Mutating a nanobody against a bacterial DUF559 domain

The surface that the nanobody covered on this bacterial DUF559 domain-containing protein was built from two helices, a stretch of β-strand and the adjoining loops. It mixed hydrophobic side chains with charged ones.

Target sequence: MSRLASQFERLWALHRGPALTKEVTFYPGRRFRFDYAHQAINGFKAAIELDGGVFVGGRHSRGMGQVRDAEKGRLAAYSGWNVIHFTSKCLTLENIKQAVEWFWKKIKERA

Starting nanobody (VHH): DVQLVESGGGLVQPGGSLRLSCAASESVADAPQNAWYRQGPGEQRELVAVIIFDDTIQYADSVKGRFTISRDNAKNMVYLLMSNLRPEDTAVYYCNRGIGTPWGQGTQVTVSS

In silico complex, binder last:
């Protein structure tokens, strides 16, 4: 488990976040996976992506990585997924609290 | 690691009842949620009932009015009371509470005439 993933899981648990499934595939015939995902009974679907590489800054990884990230993002959106991204700089107590509150709100909404 | 052990499954006639139990090694009251899932032959595991930490309870439409989820915080138990069972309720039933919790072996419920 990466340091970013360990930090995320600790903060999520601290704020009593809803259950998340790890390494979730979401599109048949493709190998795209979310780091974490929740699919609620009311149809709400949300995923969390930990973007640990954004501060490495290498152009060699950005070109093809950006193309695949764009396709992944479109397919997730077409499939009804709400995708939330965290970098190491935005993985904070306040941002996780906001995300946890949003997840619970959406999970409890009447369909 | 949290350990969850399911029990109470069995063979029952249509219209019958069963109570499933989930024994937890850590506090069920402090978990963000406690949930029951089921997986039928050749199917994906599906969420059927959940108690959220604020006591909100939700049921899948297919079981609403027939299944009741509950918990006993003193015993660290989560229950699923299943009434008016139908053949389509046949599945392996699992309890789970989320991130970092491995799936147990489950308990088989078979509803057949």

Residues are numbered sequentially along each chain, with no antibody numbering scheme. All structures here were computed rather than measured, so every effect on binding is a prediction.

In the starting model, the nanobody's CDR1 lay along the target loop carrying Arg16 and Ala19, and CDR2 met the helix bearing Trp104, Ile107 and Lys108. CDR3 reached the target's Glu9, Leu20 and Tyr36, while framework residue Leu47 rested on the target's Ile41. Each variant was made from the best design so far, the incumbent, and compared with it.

1. Take Y59R first: it was predicted to hurt binding. Tyr59, in CDR2, had only grazed the target's Ile41, and with arginine the complex could not be modelled with confidence. A charged group makes a poor neighbour for isoleucine, though so light a contact hardly explained the loss.

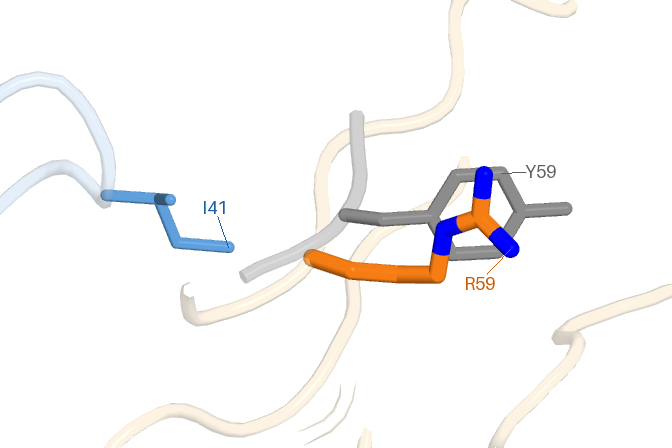
Y59R near the target's Ile41, with the old side chain in gray, the new one in orange and target residues in blue. Throughout, dashed lines are the polar contacts of just the one model drawn; the discussion ignores those that don't recur across predictions.

2. Owing to I99K, the modelled complex weakened. Ile99, in CDR3, had packed against the target's Glu9, Leu20 and Tyr36, whereas the lysine variant had no reliable placement. Lysine could in principle have paired with Glu9, but this largely hydrophobic patch presumably had more use for a compact, nonpolar side chain.

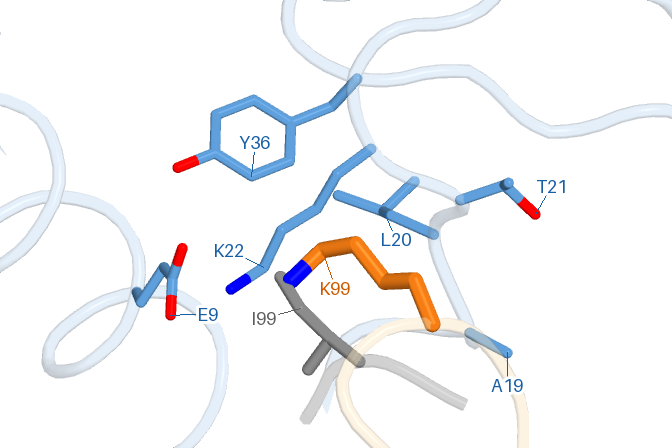
I99K laid onto the earlier design's pose, among the target's Glu9, Leu20, Lys22 and Tyr36.

3. With F53L, the predicted complex seemed far more loosely bound. Phe53, in CDR2, had lain against the target's Arg16 and Trp104, and leucine left the docking uncertain. Both arginine and tryptophan interact well with aromatic rings, so I suspect that hydrophobicity alone was not enough here.

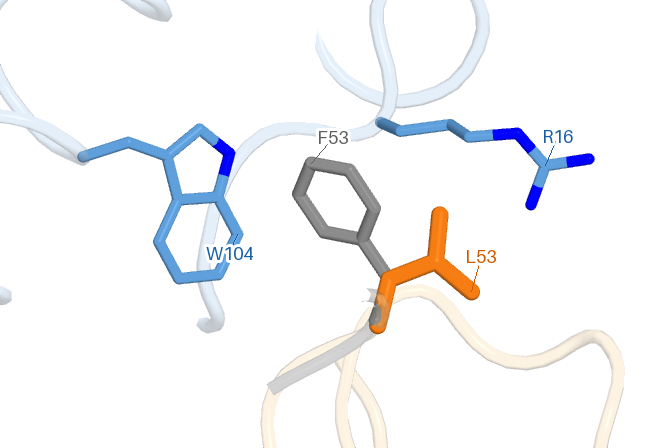
F53L beside the target's Arg16 and Trp104.

4. My reading of the prediction was that I52R greatly weakened binding. Ile52, also in CDR2, had packed on the target's Trp104 and Lys108, and no dependable arrangement emerged with arginine. The mutation probably spoiled a nonpolar contact while bringing a positive charge close to the lysine.

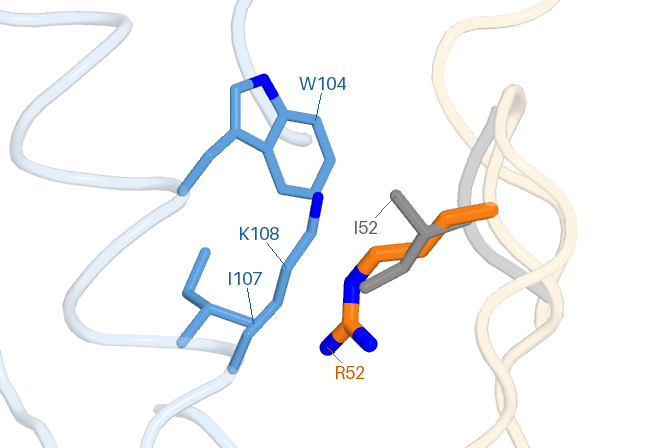
I52R laid onto the earlier design's pose, facing the target's Trp104, Ile107 and Lys108.

5. With G98Y, computed binding came out weaker than for the incumbent. Gly98, in CDR3, had just brushed the target's Ala19, and the tyrosine variant did not settle convincingly on the target. A large ring may have been hard to accommodate beside that loop.

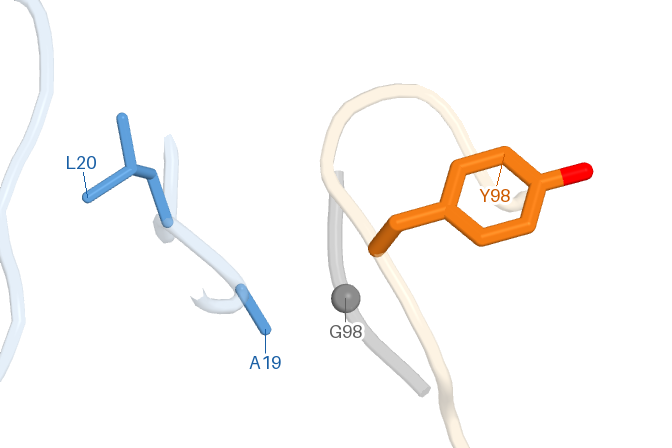
G98Y next to the target's Ala19 and Leu20.

6. The predicted interface for Q58M was likely worse than the incumbent's. Gln58, in CDR2, had made a hydrogen bond to the backbone of the target's Ile107, and with methionine the binding mode became unclear. Methionine has similar reach but no amide to donate that bond, which plausibly accounted for the difference.

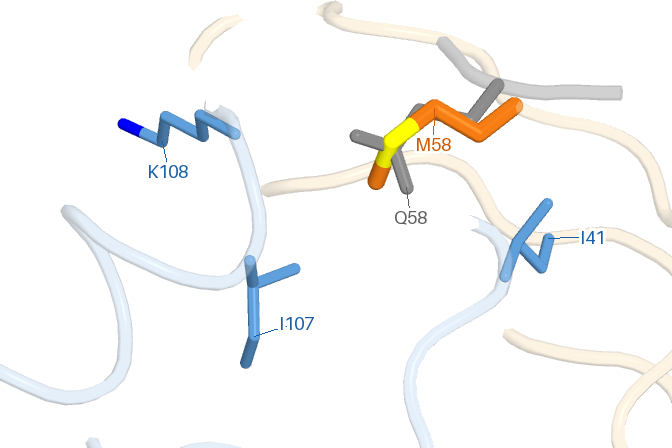
Q58M near the target's Ile41, Ile107 and Lys108.

7. Next came I99M, which was expected to hurt binding. In place of the isoleucine's packing on the target's Glu9, Leu20 and Tyr36, the model offered no trustworthy fit. Since methionine is itself nonpolar, charge was probably not the whole trouble with lysine earlier. Both replacements are long and flexible, and the patch seemed to prefer isoleucine's stiffer, β-branched shape.

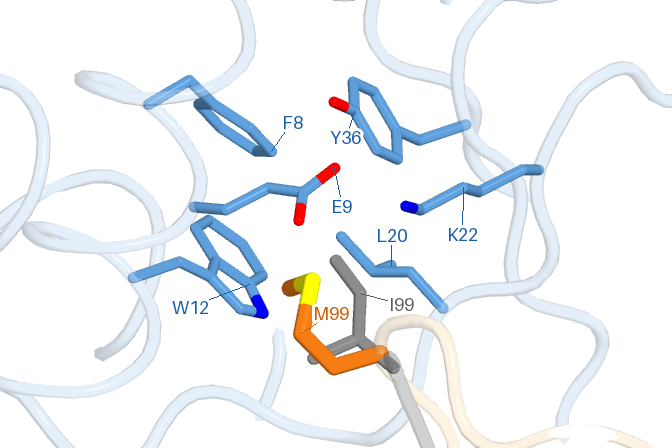
I99M among the target's Phe8, Glu9, Trp12, Leu20 and Tyr36.

8. After A29Q, the modelled complex held together much as before. This CDR1 position made only glancing contact with the target's Arg16, as either alanine or glutamine. It apparently lay at the rim, where a longer polar side chain could be left in solvent. The incumbent kept Ala29.

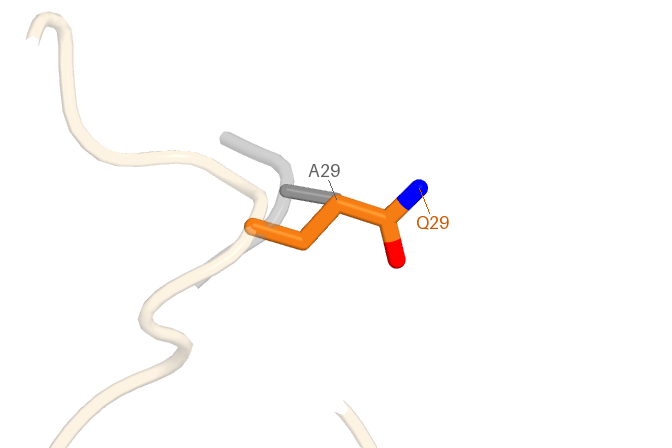
A29Q, with no target residue close enough to be drawn.

9. With G98Q, the predicted complex seemed about as tightly bound. Glutamine retained glycine's faint contact with the target's Ala19 and added an equally faint one with Ala13. Evidently this CDR3 position could take a side chain, but the extra reach bought nothing, and the incumbent stayed.

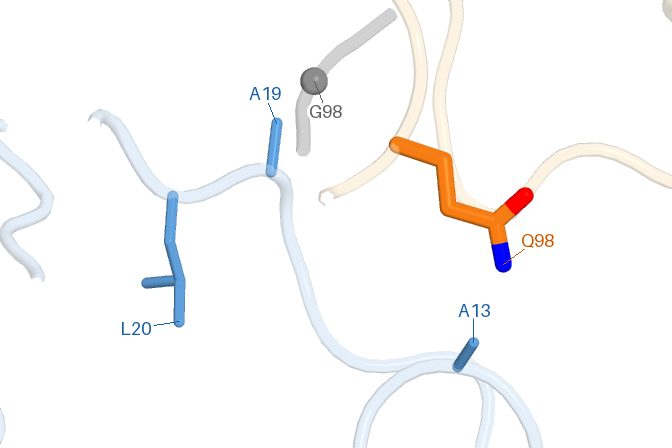
G98Q beside the target's Ala13, Ala19 and Leu20.

10. My guess from the model was that D54Q weakened binding. Asp54, in CDR2, had formed a salt bridge with the target's Lys108, and the glutamine variant could not be positioned reliably. The mutation both removed the charge and lengthened the side chain, and this variant alone could not separate the two effects.

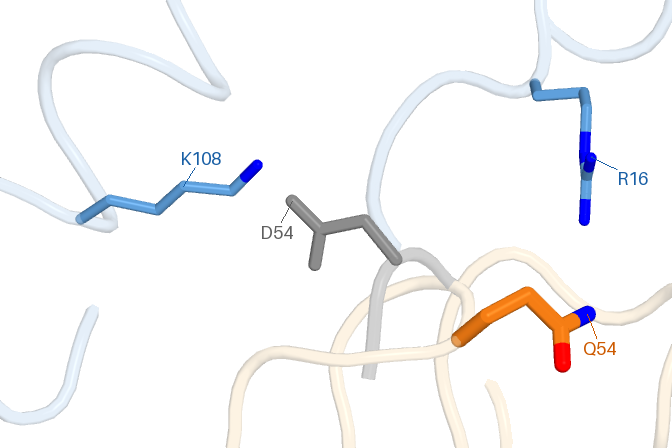
D54Q laid onto the earlier design's pose, with the target's Arg16 and Lys108.

11. With G100R, predicted binding came out stronger than for the incumbent. Gly100, in CDR3, had made no consistent contact, whereas arginine reached just to the target's Glu9 and Arg10. Attraction to Glu9 may have helped, but no salt bridge was seen and the contacts were too light to settle the cause. This variant became the incumbent.

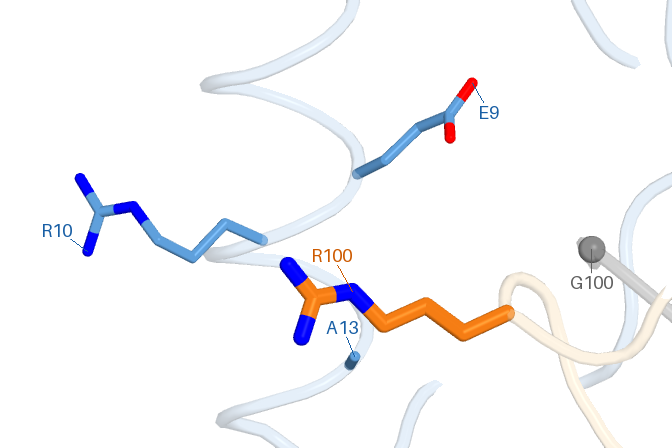
G100R near the target's Glu9, Arg10 and Ala13.

12. The computed interface for P32L was likely far worse than the new incumbent's. Pro32, in CDR1, had nestled against the target's Arg16 and Gly17, and leucine yielded no credible docking. Proline restrains the backbone and presents a small, closed ring, so it may have both shaped CDR1 and allowed a close approach to the target loop.

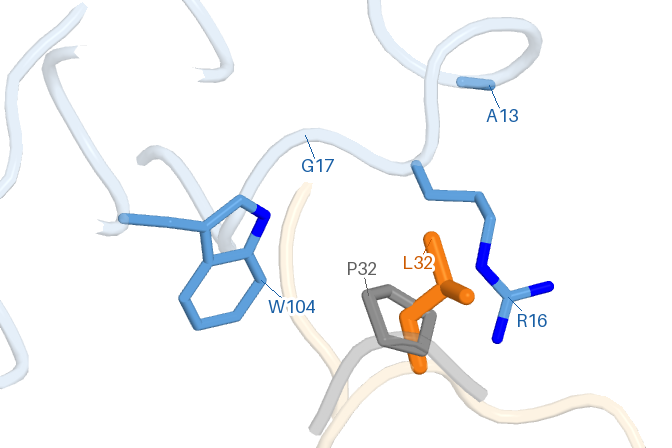
P32L among the target's Ala13, Arg16, Gly17 and Trp104.

13. Now consider G98D, which was predicted to help binding greatly. Aspartate, like glycine, only skimmed the target's Ala19, so the contacts did not explain the gain. The carboxylate might have steadied CDR3, now carrying Arg100, or complemented the target's basic residues from a distance, but both ideas are conjecture. The incumbent now carried G98D+G100R.

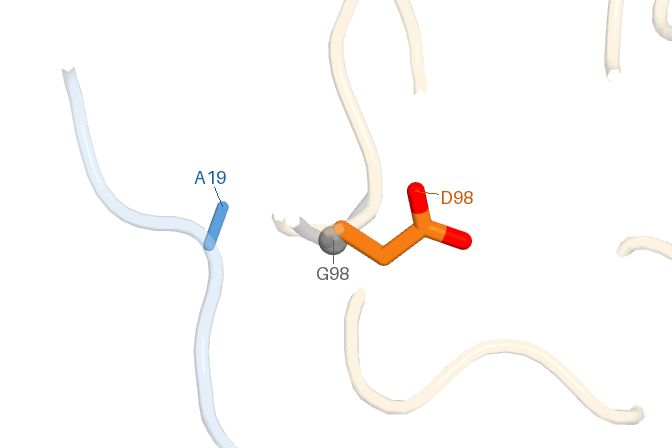
G98D next to the target's Ala19.

14. Following D54S, the modelled complex stayed about as stable as before. Serine lost the salt bridge to the target's Lys108 and made no lasting contact of its own. In CDR1, Pro32 gained packing on the target's Trp104, while Ala31 lost a backbone hydrogen bond to the target's Arg16. The salt bridge thus looked dispensable, at least in this background, and glutamine's earlier cost may have come from its length. Asp54 was retained.

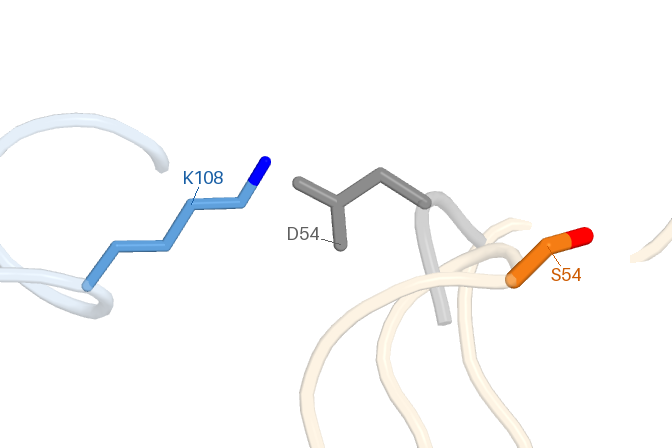
D54S opposite the target's Lys108.

15. With I52T, the predicted complex seemed far more loosely bound. Threonine still packed on the target's Trp104 and Lys108, so a change of partners was not the explanation. It keeps the β-branch but is smaller and bears a hydroxyl. Taken with I52R, this suggested that the position needed substantial nonpolar surface against the tryptophan ring and the lysine's aliphatic stem.

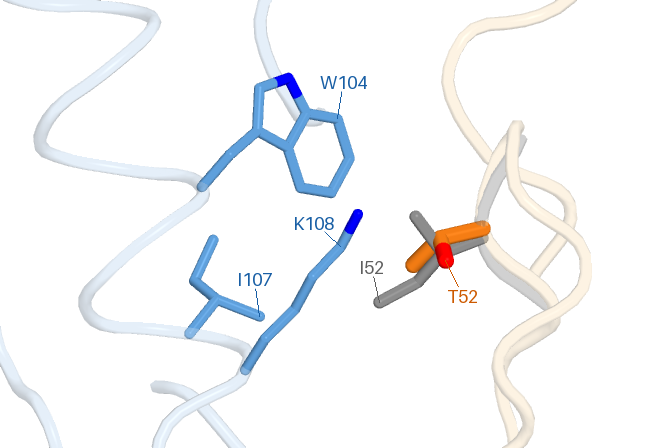
I52T facing the target's Trp104, Ile107 and Lys108.

16. I took the prediction to mean that P32E sharply weakened binding. Proline's packing on the target's Arg16 and Gly17 gave way to an ill-defined complex, even though glutamate offered a counter-charge to the arginine. With nonpolar and acidic replacements both costly, proline's geometry was the likelier requirement.

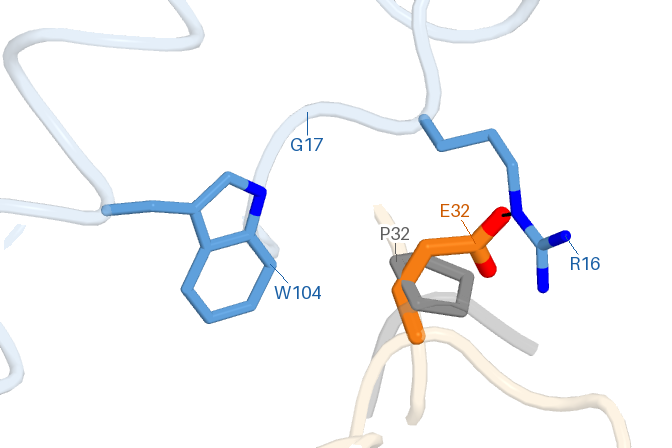
P32E beside the target's Arg16, Gly17 and Trp104.

17. With D98Q, computed binding came out far weaker than for the incumbent. Aspartate's slight contact with the target's Ala19 became slight contacts with Ala13 and Ala19. CDR1 also shifted: Gln33 left the target's Ala19, and both it and Pro32 packed on Trp104. Since glutamine had earlier matched glycine, the drop probably reflected the loss of something particular to aspartate, its charge or its short reach. The incumbent kept Asp98.

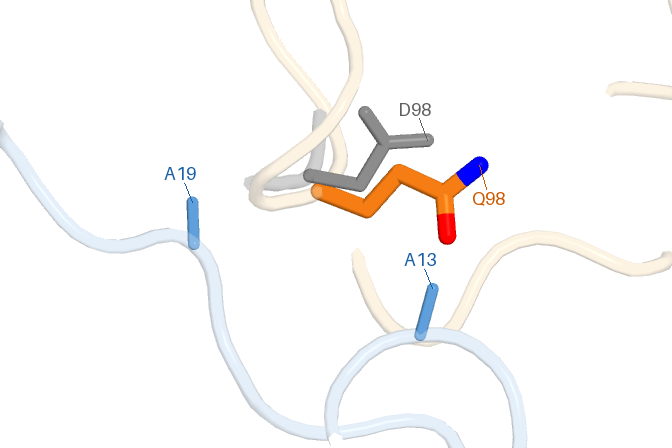
D98Q near the target's Ala13 and Ala19.

The best design overall was G98D+G100R. It was predicted to bind far better than the starting nanobody, though its modelled interface was only moderately confident.

Final nanobody: DVQLVESGGGLVQPGGSLRLSCAASESVADAPQNAWYRQGPGEQRELVAVIIFDDTIQYADSVKGRFTISRDNAKNMVYLLMSNLRPEDTAVYYCNRDIRTPWGQGTQVTVSS

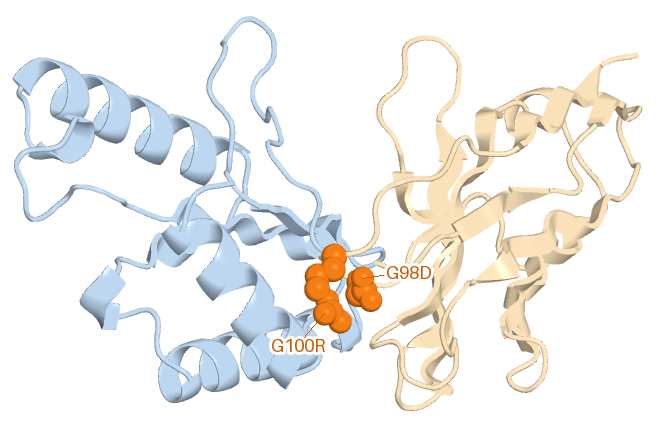
The whole final complex, with the target in pale blue, the nanobody in pale orange and the side chains changed by G98D+G100R as orange spheres.

For this target, the predictions favored compact, well-fitted side chains in all three CDRs. In CDR1, that meant Pro32 against the target's Arg16 and Gly17, with the backbones of the nanobody's Asp30 and Ala31 hydrogen-bonded to Arg16 in the final model. In CDR2, they favored nonpolar Ile52 on the target's Trp104 and Lys108, aromatic Phe53 on Trp104, and the Gln58 amide at the backbone of the target's Ile107. In CDR3, they favored branched Ile99, which finally packed on the target's Phe8, Glu9, Trp12, Leu20 and Tyr36. The predicted gains came just beside it, from a short acid at 98 and an arginine at 100, the latter ending up against the target's Ala13.

The models tolerated alanine or glutamine at nanobody position 29, and aspartate or serine at 54. They disfavored positive charges at 52, 59 and 99, glutamine at 54, a bulky ring at 98 and either tested replacement of Pro32. Even the seemingly mild I52T, F53L and I99M were predicted to cost binding, so the packed positions appeared to need their particular shapes.